Q: A phenylalanine sits on one strand of the target's binding site, with a pair of glycines in a loop nearby. What is this protein, and what faces it?

A: It is an SH3 domain-containing protein from Streptomyces, possibly just one domain of it, paired with a 94-residue minibinder. All structures and binding effects here are computer predictions, not laboratory measurements.

Q: Take this target sequence: MSVDRVEKVESTESTESTESSESAGTAAAVTTVAIDYYPVAPGVRLNVRSGPGTGYSVVKVLAEGVQVPIFCQTPGTSVSGPYGTSNIWDNIGGGQFVSDAYVHTGSDGYVASRCA

And this starting binder: QSMYEKLAEELAEEAEDLQEDNDIDITIEVDRLKIDGTTKYELYFEIDDDDKYNDRAYAVFDENASKAEVEKGIDEFIDKIEKAIERYKKRKAQ

The predicted pose of the binder on its target:
Amino acid sequence: MSVDRVEKVESTESTESTESSESAGTAAAVTTVAIDYYPVAPGVRLNVRSGPGTGYSVVKVLAEGVQVPIFCQTPGTSVSGPYGTSNIWDNIGGGQFVSDAYVHTGSDGYVASRCA
Amino acid sequence: QSMYEKLAEELAEEAEDLQEDNDIDITIEVDRLKIDGTTKYELYFEIDDDDKYNDRAYAVFDENASKAEVEKGIDEFIDKIEKAIERYKKRKAQ
């Protein structure tokens, strides 16, 4: 079973932010695509790769709680993380991908459009 | 010369100005994405030496977006870039 993280971060405190709005909640009025943001799981640092799999080069590392956009999602290498085992990879822009197993989307499945 | 090739040239000039004005290394690119079978163009910004915070800016356009829509999106993108650079400077000043 594959894992895709750099190190464990010891953290016992988290603060949930609640976003409230009286109108439609997206701020992407001037773009043709609405993009939602999701946090990296607590207690991990997450590899960012140049493609949807652990065979692709690591290009940077994200800290716990960092908010990432999900532009689209695609299947790739299966990875086990805090939210279960998943083959879903999230395109977070700039040609960069992360395993969905380390991103808190509130769902076991796809939450964005497919990358193709 | 396509609109997106002109855009890439203009953003490269903007990136050079931002790097000089703020003494930082940054990446600004225009990328082509395919989402649900349709082509989108992504403007992408990151500060090259800021791996911890993922402080980035994005804008995404349909390939058929009007010139006015693209110009407005670029204005918002530049505003996000300025804010990201300001946060970076604050972190470095500590």

How do they meet?

A: The binder's sheet lies against the target's Phe71, Gly93 and Gly94, while a binder loop pairs with the backbone of the target's Arg114 and Ala116. Every mutation is in the binder, and each mutant is built on and compared with the running best.

Q: What do p.Asp31Val, p.Asn54Phe and p.Arg56Met do together?

A: They are predicted to be helpful and are carried forward. On the third strand, Met56 packs against the target's Pro69, replacing an arginine that hydrogen-bonded to its Gln96 but sat near its positive Lys60. Val31 settles onto the target's Gly94, while position 54 loses its contact with the target's Leu62. Relief of repulsion may contribute, but the pose shifts and no mutation is isolated.

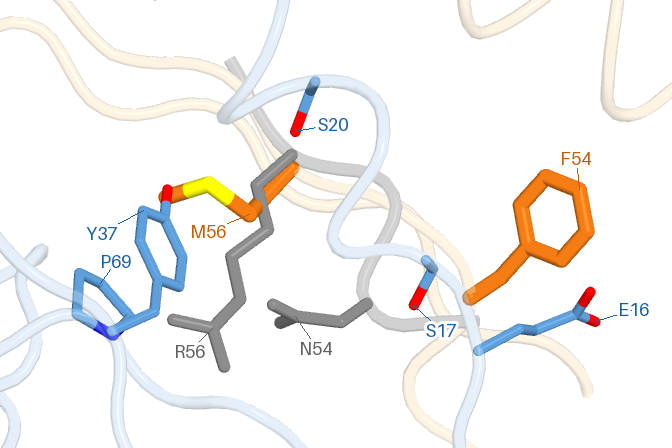
Mutations p.Arg56Met and p.Asn54Phe with the target's Tyr37 and Pro69, the old binder overlaid on the new pose; old side chains are gray, new ones orange and target residues blue. Dashes in these pictures mark polar contacts in a single prediction; only those that persist from model to model count as bonds in the text.

Q: And p.Asp36Gln, p.Tyr58Phe and p.Glu76Asp?

A: This mutant is far less likely to bind, by the model, and has no reliable placement. In its loop, Asp36 hydrogen-bonded to the target's Ser113 and Arg114, while Tyr58 lay against the target's Ile35, Tyr37 and Phe71. Glu76 had no steady partner. A longer, neutral glutamine may spoil the loop's fit, though blame cannot be assigned.

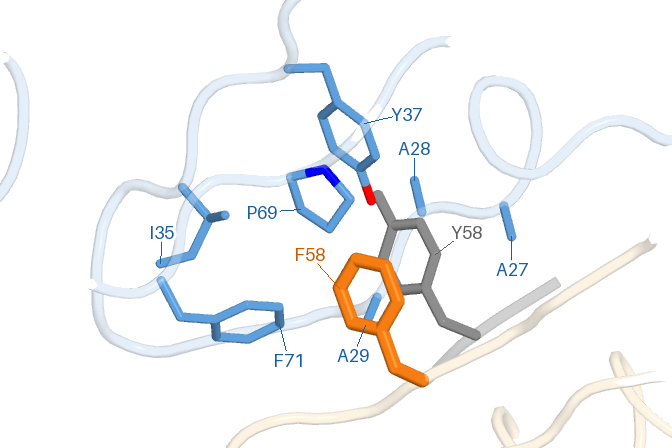
Mutation p.Tyr58Phe with the target's Ile35, Tyr37 and Phe71.

Q: How about p.Glu42Asp, p.Tyr58Asn and p.Val60Leu?

A: They underperform badly in silico, leaving the pose uncertain. All three original residues touched the target's Phe71. Glu42, on the second strand, also hydrogen-bonded to the backbone of the target's Gly94, which a shorter aspartate might not reach.

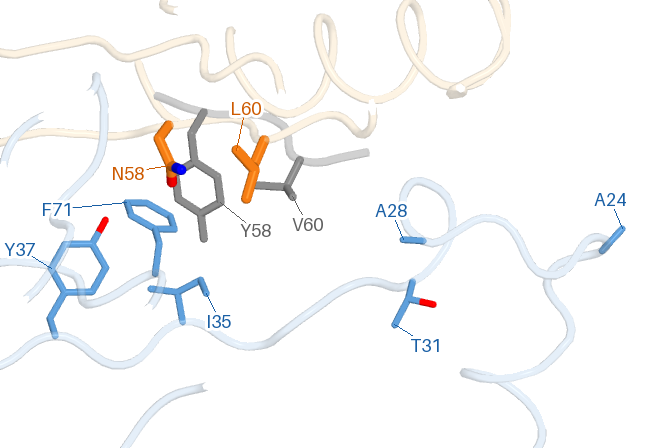
Mutations p.Tyr58Asn and p.Val60Leu with the target's Thr31, Ile35 and Phe71.

Q: What follows from p.Glu42Met with p.Tyr53Glu?

A: The pair is expected to hurt greatly, and no convincing complex emerges. Methionine lacks Glu42's carboxylate for bonding to the target's Gly94, and the loop gives up a ring that rested on the target's Val66. Either loss could matter.

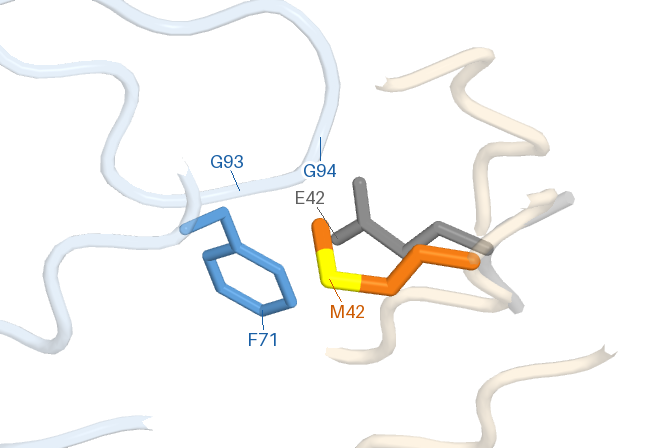
Mutation p.Glu42Met, overlaid on the earlier pose, with the target's Phe71, Gly93 and Gly94.

Q: What about p.Asp51Leu alone?

A: It is predicted to be harmful, with the binder's placement left unclear. Asp51, in a loop, only grazed the target's Val61, so its contacts do not explain the result.

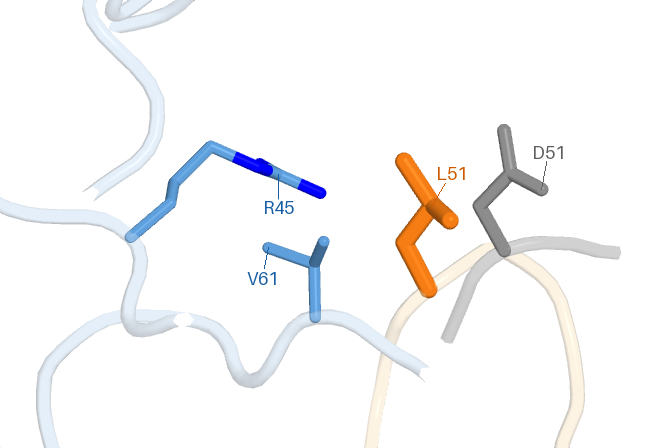
Mutation p.Asp51Leu with the target's Arg45 and Val61.

Q: And p.Val60Leu by itself?

A: It outperforms the running best in silico and is kept. The longer side chain stays on the target's Phe71 and also reaches its Thr31 as the pose adjusts, probably filling that space better. Leucine alone therefore seems unlikely to explain the earlier triple mutant's setback.

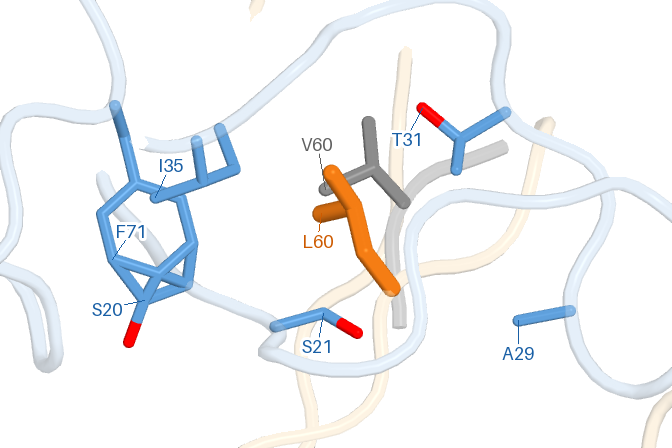
Mutation p.Val60Leu with the target's Thr31 and Phe71.

Q: What happens with p.Lys40Phe, p.Asp62Arg and p.Lys72Ala?

A: The mutant is more likely to bind, by the model, and becomes the running best. Two strand positions that only brushed the target now engage it: Phe40 lies against its Val33, and Arg62 hydrogen-bonds to its Thr32. Helix position 72 lets go of the target's Ala28. The gains plausibly outweigh that loss.

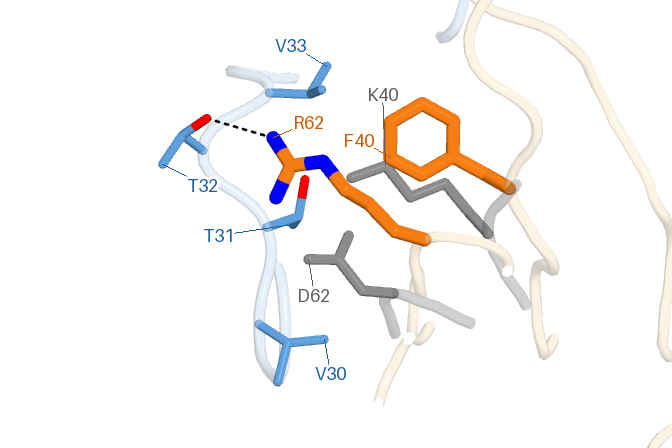
Mutations p.Asp62Arg and p.Lys40Phe with the target's Thr32 and Val33.

Q: And p.Glu29Lys with p.Leu33Met?

A: These first-strand mutations are expected to help, and both stay. Glu29 had no regular partner, whereas Lys29 packs on the target's Gly94 and hydrogen-bonds to its backbone. Flexible Met33 rests on the target's Phe71, which leucine hardly reached. Either could supply the benefit.

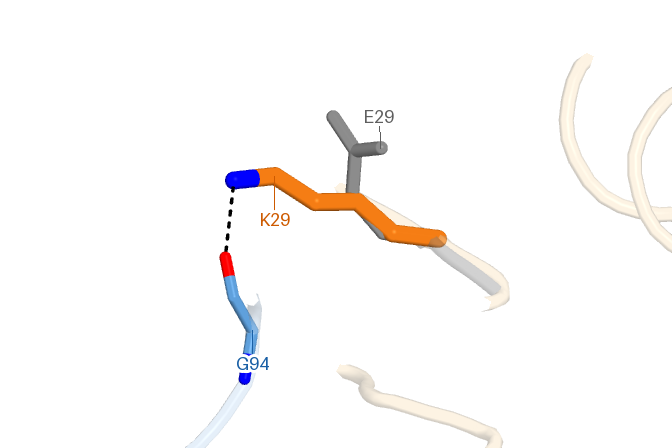
Mutation p.Glu29Lys with the target's Gly94, the old binder overlaid on the new pose.

Q: What does p.Leu60Glu do?

A: It is predicted to be very harmful, and the model finds no dependable pose. Leucine lay against the target's Thr31 and Phe71, where a partly buried charge would probably be costly.

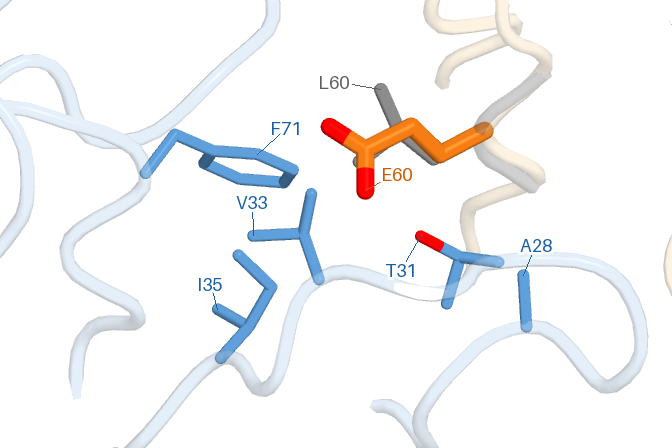
Mutation p.Leu60Glu, overlaid on the earlier pose, with the target's Thr31 and Phe71.

Q: How do p.Tyr58Asn, p.Phe61Val and p.Ala68Glu fare?

A: They outperform in silico and join the running best. Asn58 keeps the target's Phe71 but drops its Ala27 and Ile35, Val61 leaves its Val30, and Glu68 makes no lasting contact. As the binder shifts, Asp36 and Asp51 gain backbone hydrogen bonds to the target's Ala116 and Ala63, respectively, and Glu46 bonds to its Gln96. Smaller side chains may allow this reseating, although some packing elsewhere is lost.

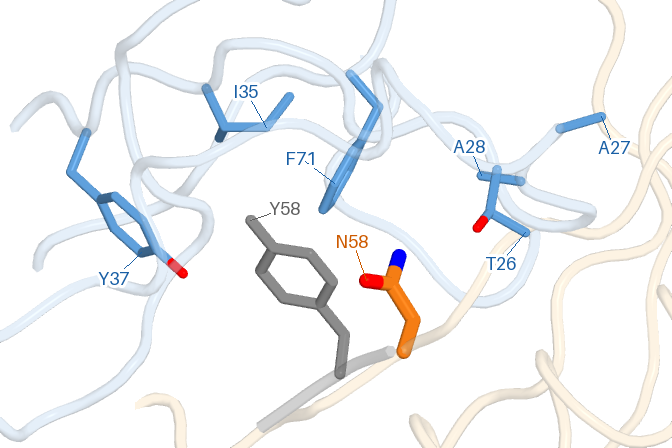
Mutation p.Tyr58Asn with the target's Ala27, Ile35 and Phe71.

Q: And p.Gly37Ala?

A: It makes the binder less likely to bind, by the model. Ala37 retains the backbone bond to the target's Ala116, but Lys34 and Asp36 lose their hold on that residue, and Glu46 parts from the target's Gln96. Despite new packing elsewhere, the loop seems to prefer glycine's conformational freedom.

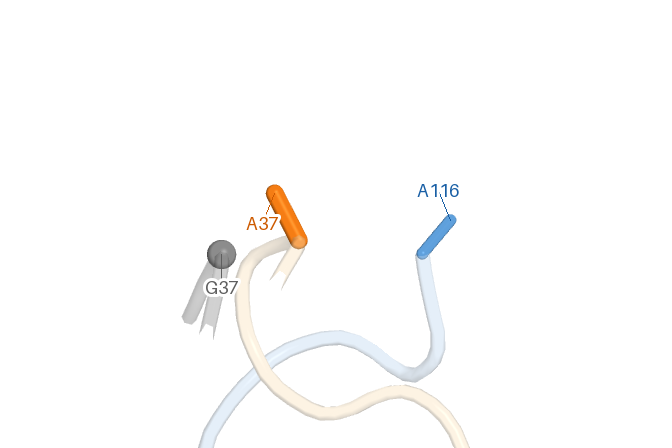
Mutation p.Gly37Ala with the target's Ala116.

Q: What comes of p.Tyr44Leu with p.Glu69Leu?

A: A large predicted harm, with no trustworthy pose. On the second strand, Tyr44 covered the target's Gly93 and Gly94 and hydrogen-bonded to its Gln96. Glycines leave backbone exposed for a flat ring, and leucine offers neither ring nor hydroxyl. The helix's Glu69 touched the target's Ala29, however, so the cause may be shared.

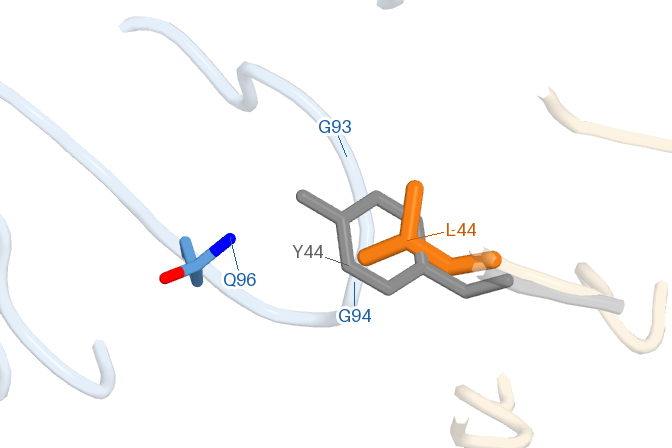
Mutation p.Tyr44Leu, overlaid on the earlier pose, with the target's Gly93, Gly94 and Gln96.

Q: And p.Glu46Tyr with p.Leu60Asn?

A: They are expected to hurt severely, and the arrangement becomes uncertain. Glu46 formed a salt bridge with the target's Lys60, which tyrosine cannot replace, and bonded to its Gln96. The binder's Leu60 by now only skimmed the target around Val30 and Val33, but polar asparagine may still suit that spot poorly.

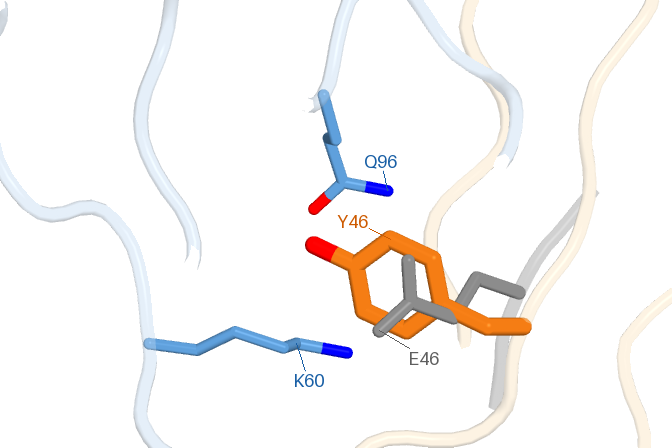
Mutation p.Glu46Tyr, overlaid on the earlier pose, with the target's Lys60 and Gln96.

Q: What about p.Leu60Phe?

A: It is predicted to be harmless but no improvement, so leucine stays. Phe60 reaches the target's Phe71 while Met33 loses it, apparently trading one hydrophobic contact for another.

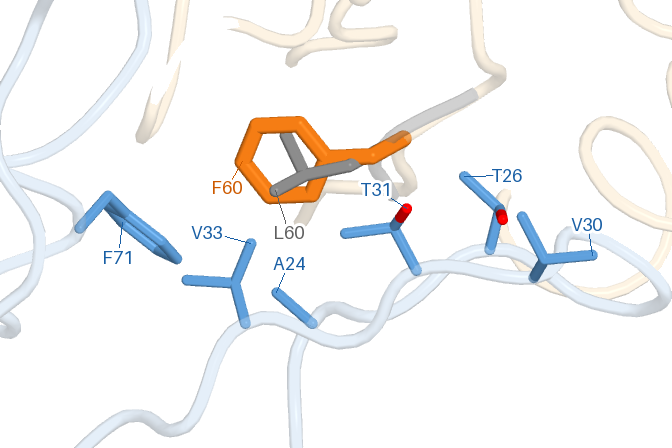
Mutation p.Leu60Phe with the target's Val33 and Phe71.

Q: How do p.Asp36Asn, p.Tyr44Phe and p.Glu46Gln compare?

A: They underperform by a wide margin in silico. Phe44 still covers the target's glycines but has no hydroxyl for its Gln96. Gln46 loses the salt bridge, and Asn36 leaves the target's tail, only grazing its Thr74 and Pro75. Similar shapes seem insufficient without the original polar groups, though their separate roles are unresolved.

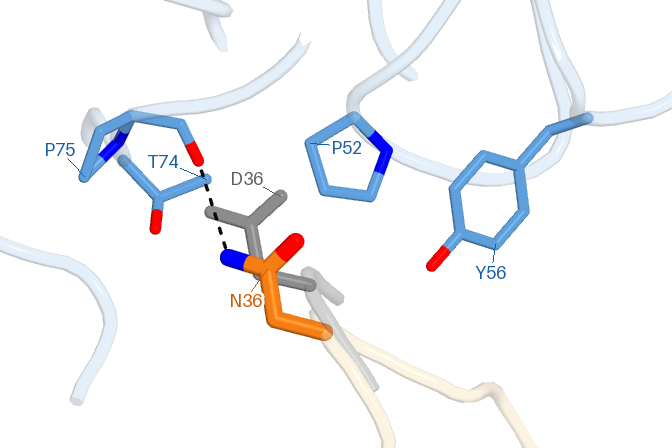
Mutation p.Asp36Asn with the target's Thr74 and Pro75, the old binder overlaid on the new pose.

Q: And p.Val31Leu, p.Lys34Val and p.Glu76Phe?

A: They are expected to make little difference and are not kept. Leu31 and Phe76 preserve contacts with the target's Gly94 and Val30, respectively, and Val34 touches its Cys115 as well as Ala116. Lys29's packing on Gly94 and Asp36's bond to Ala116 are lost, perhaps offsetting any gain.

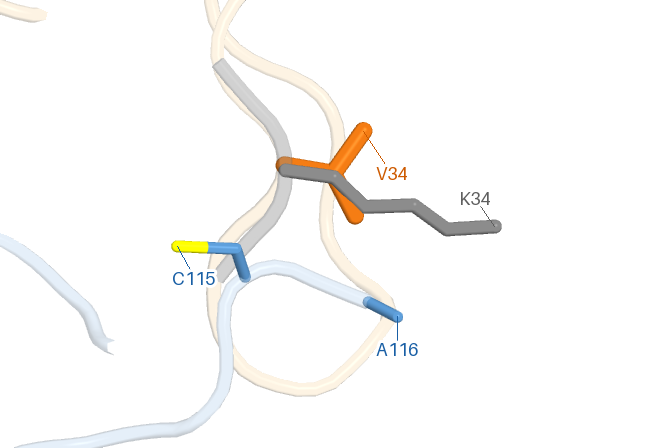
Mutation p.Lys34Val with the target's Cys115 and Ala116.

Q: Which design is best overall?

A: The one completed by p.Tyr58Asn, p.Phe61Val and p.Ala68Glu. It is predicted to bind far better than the start, with a confidently modelled interface.

Its sequence is: QSMYEKLAEELAEEAEDLQEDNDIDITIKVVRMKIDGTTFYELYFEIDDDDKYFDMANALVRENASKEEVEAGIDEFIDKIEKAIERYKKRKAQ

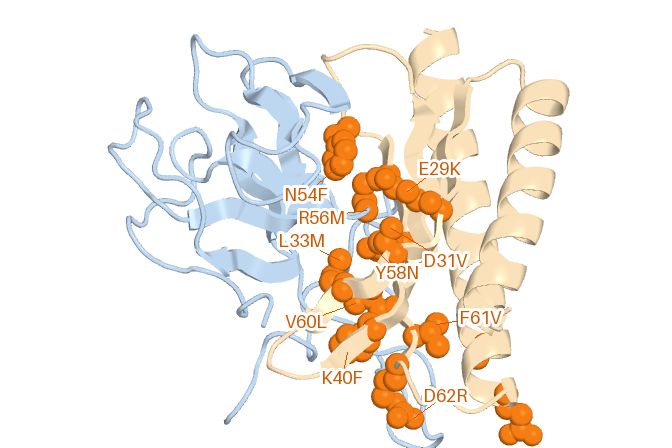
The final complex, with the target pale blue, the binder pale orange and side chains that differ from the start as orange spheres.

Q: What does this target want from a binder?

A: The predictions favor mostly hydrophobic cover edged by polar bonds. The binder's Met33, Met56 and Asn58 surround the target's Phe71, and Phe54 now packs against its Leu62, Val68, Pro69 and Ile92. Binder position 60 suits leucine or phenylalanine. The target's glycine pair is met by Lys29, Val31, Glu42 and Tyr44's ring.

Among the binder's polar anchors, the model favors Asp36 with Gly37 along the target's tail, Glu46 opposite its Lys60, and Asp51, which ends up in a salt bridge with its Arg45. The predictions argue against glutamate at binder position 60, alanine at 37 and leucine at 51. Replacing Asp36, Glu42, Tyr44 or Glu46 also looks risky, though that evidence comes only from combined mutations.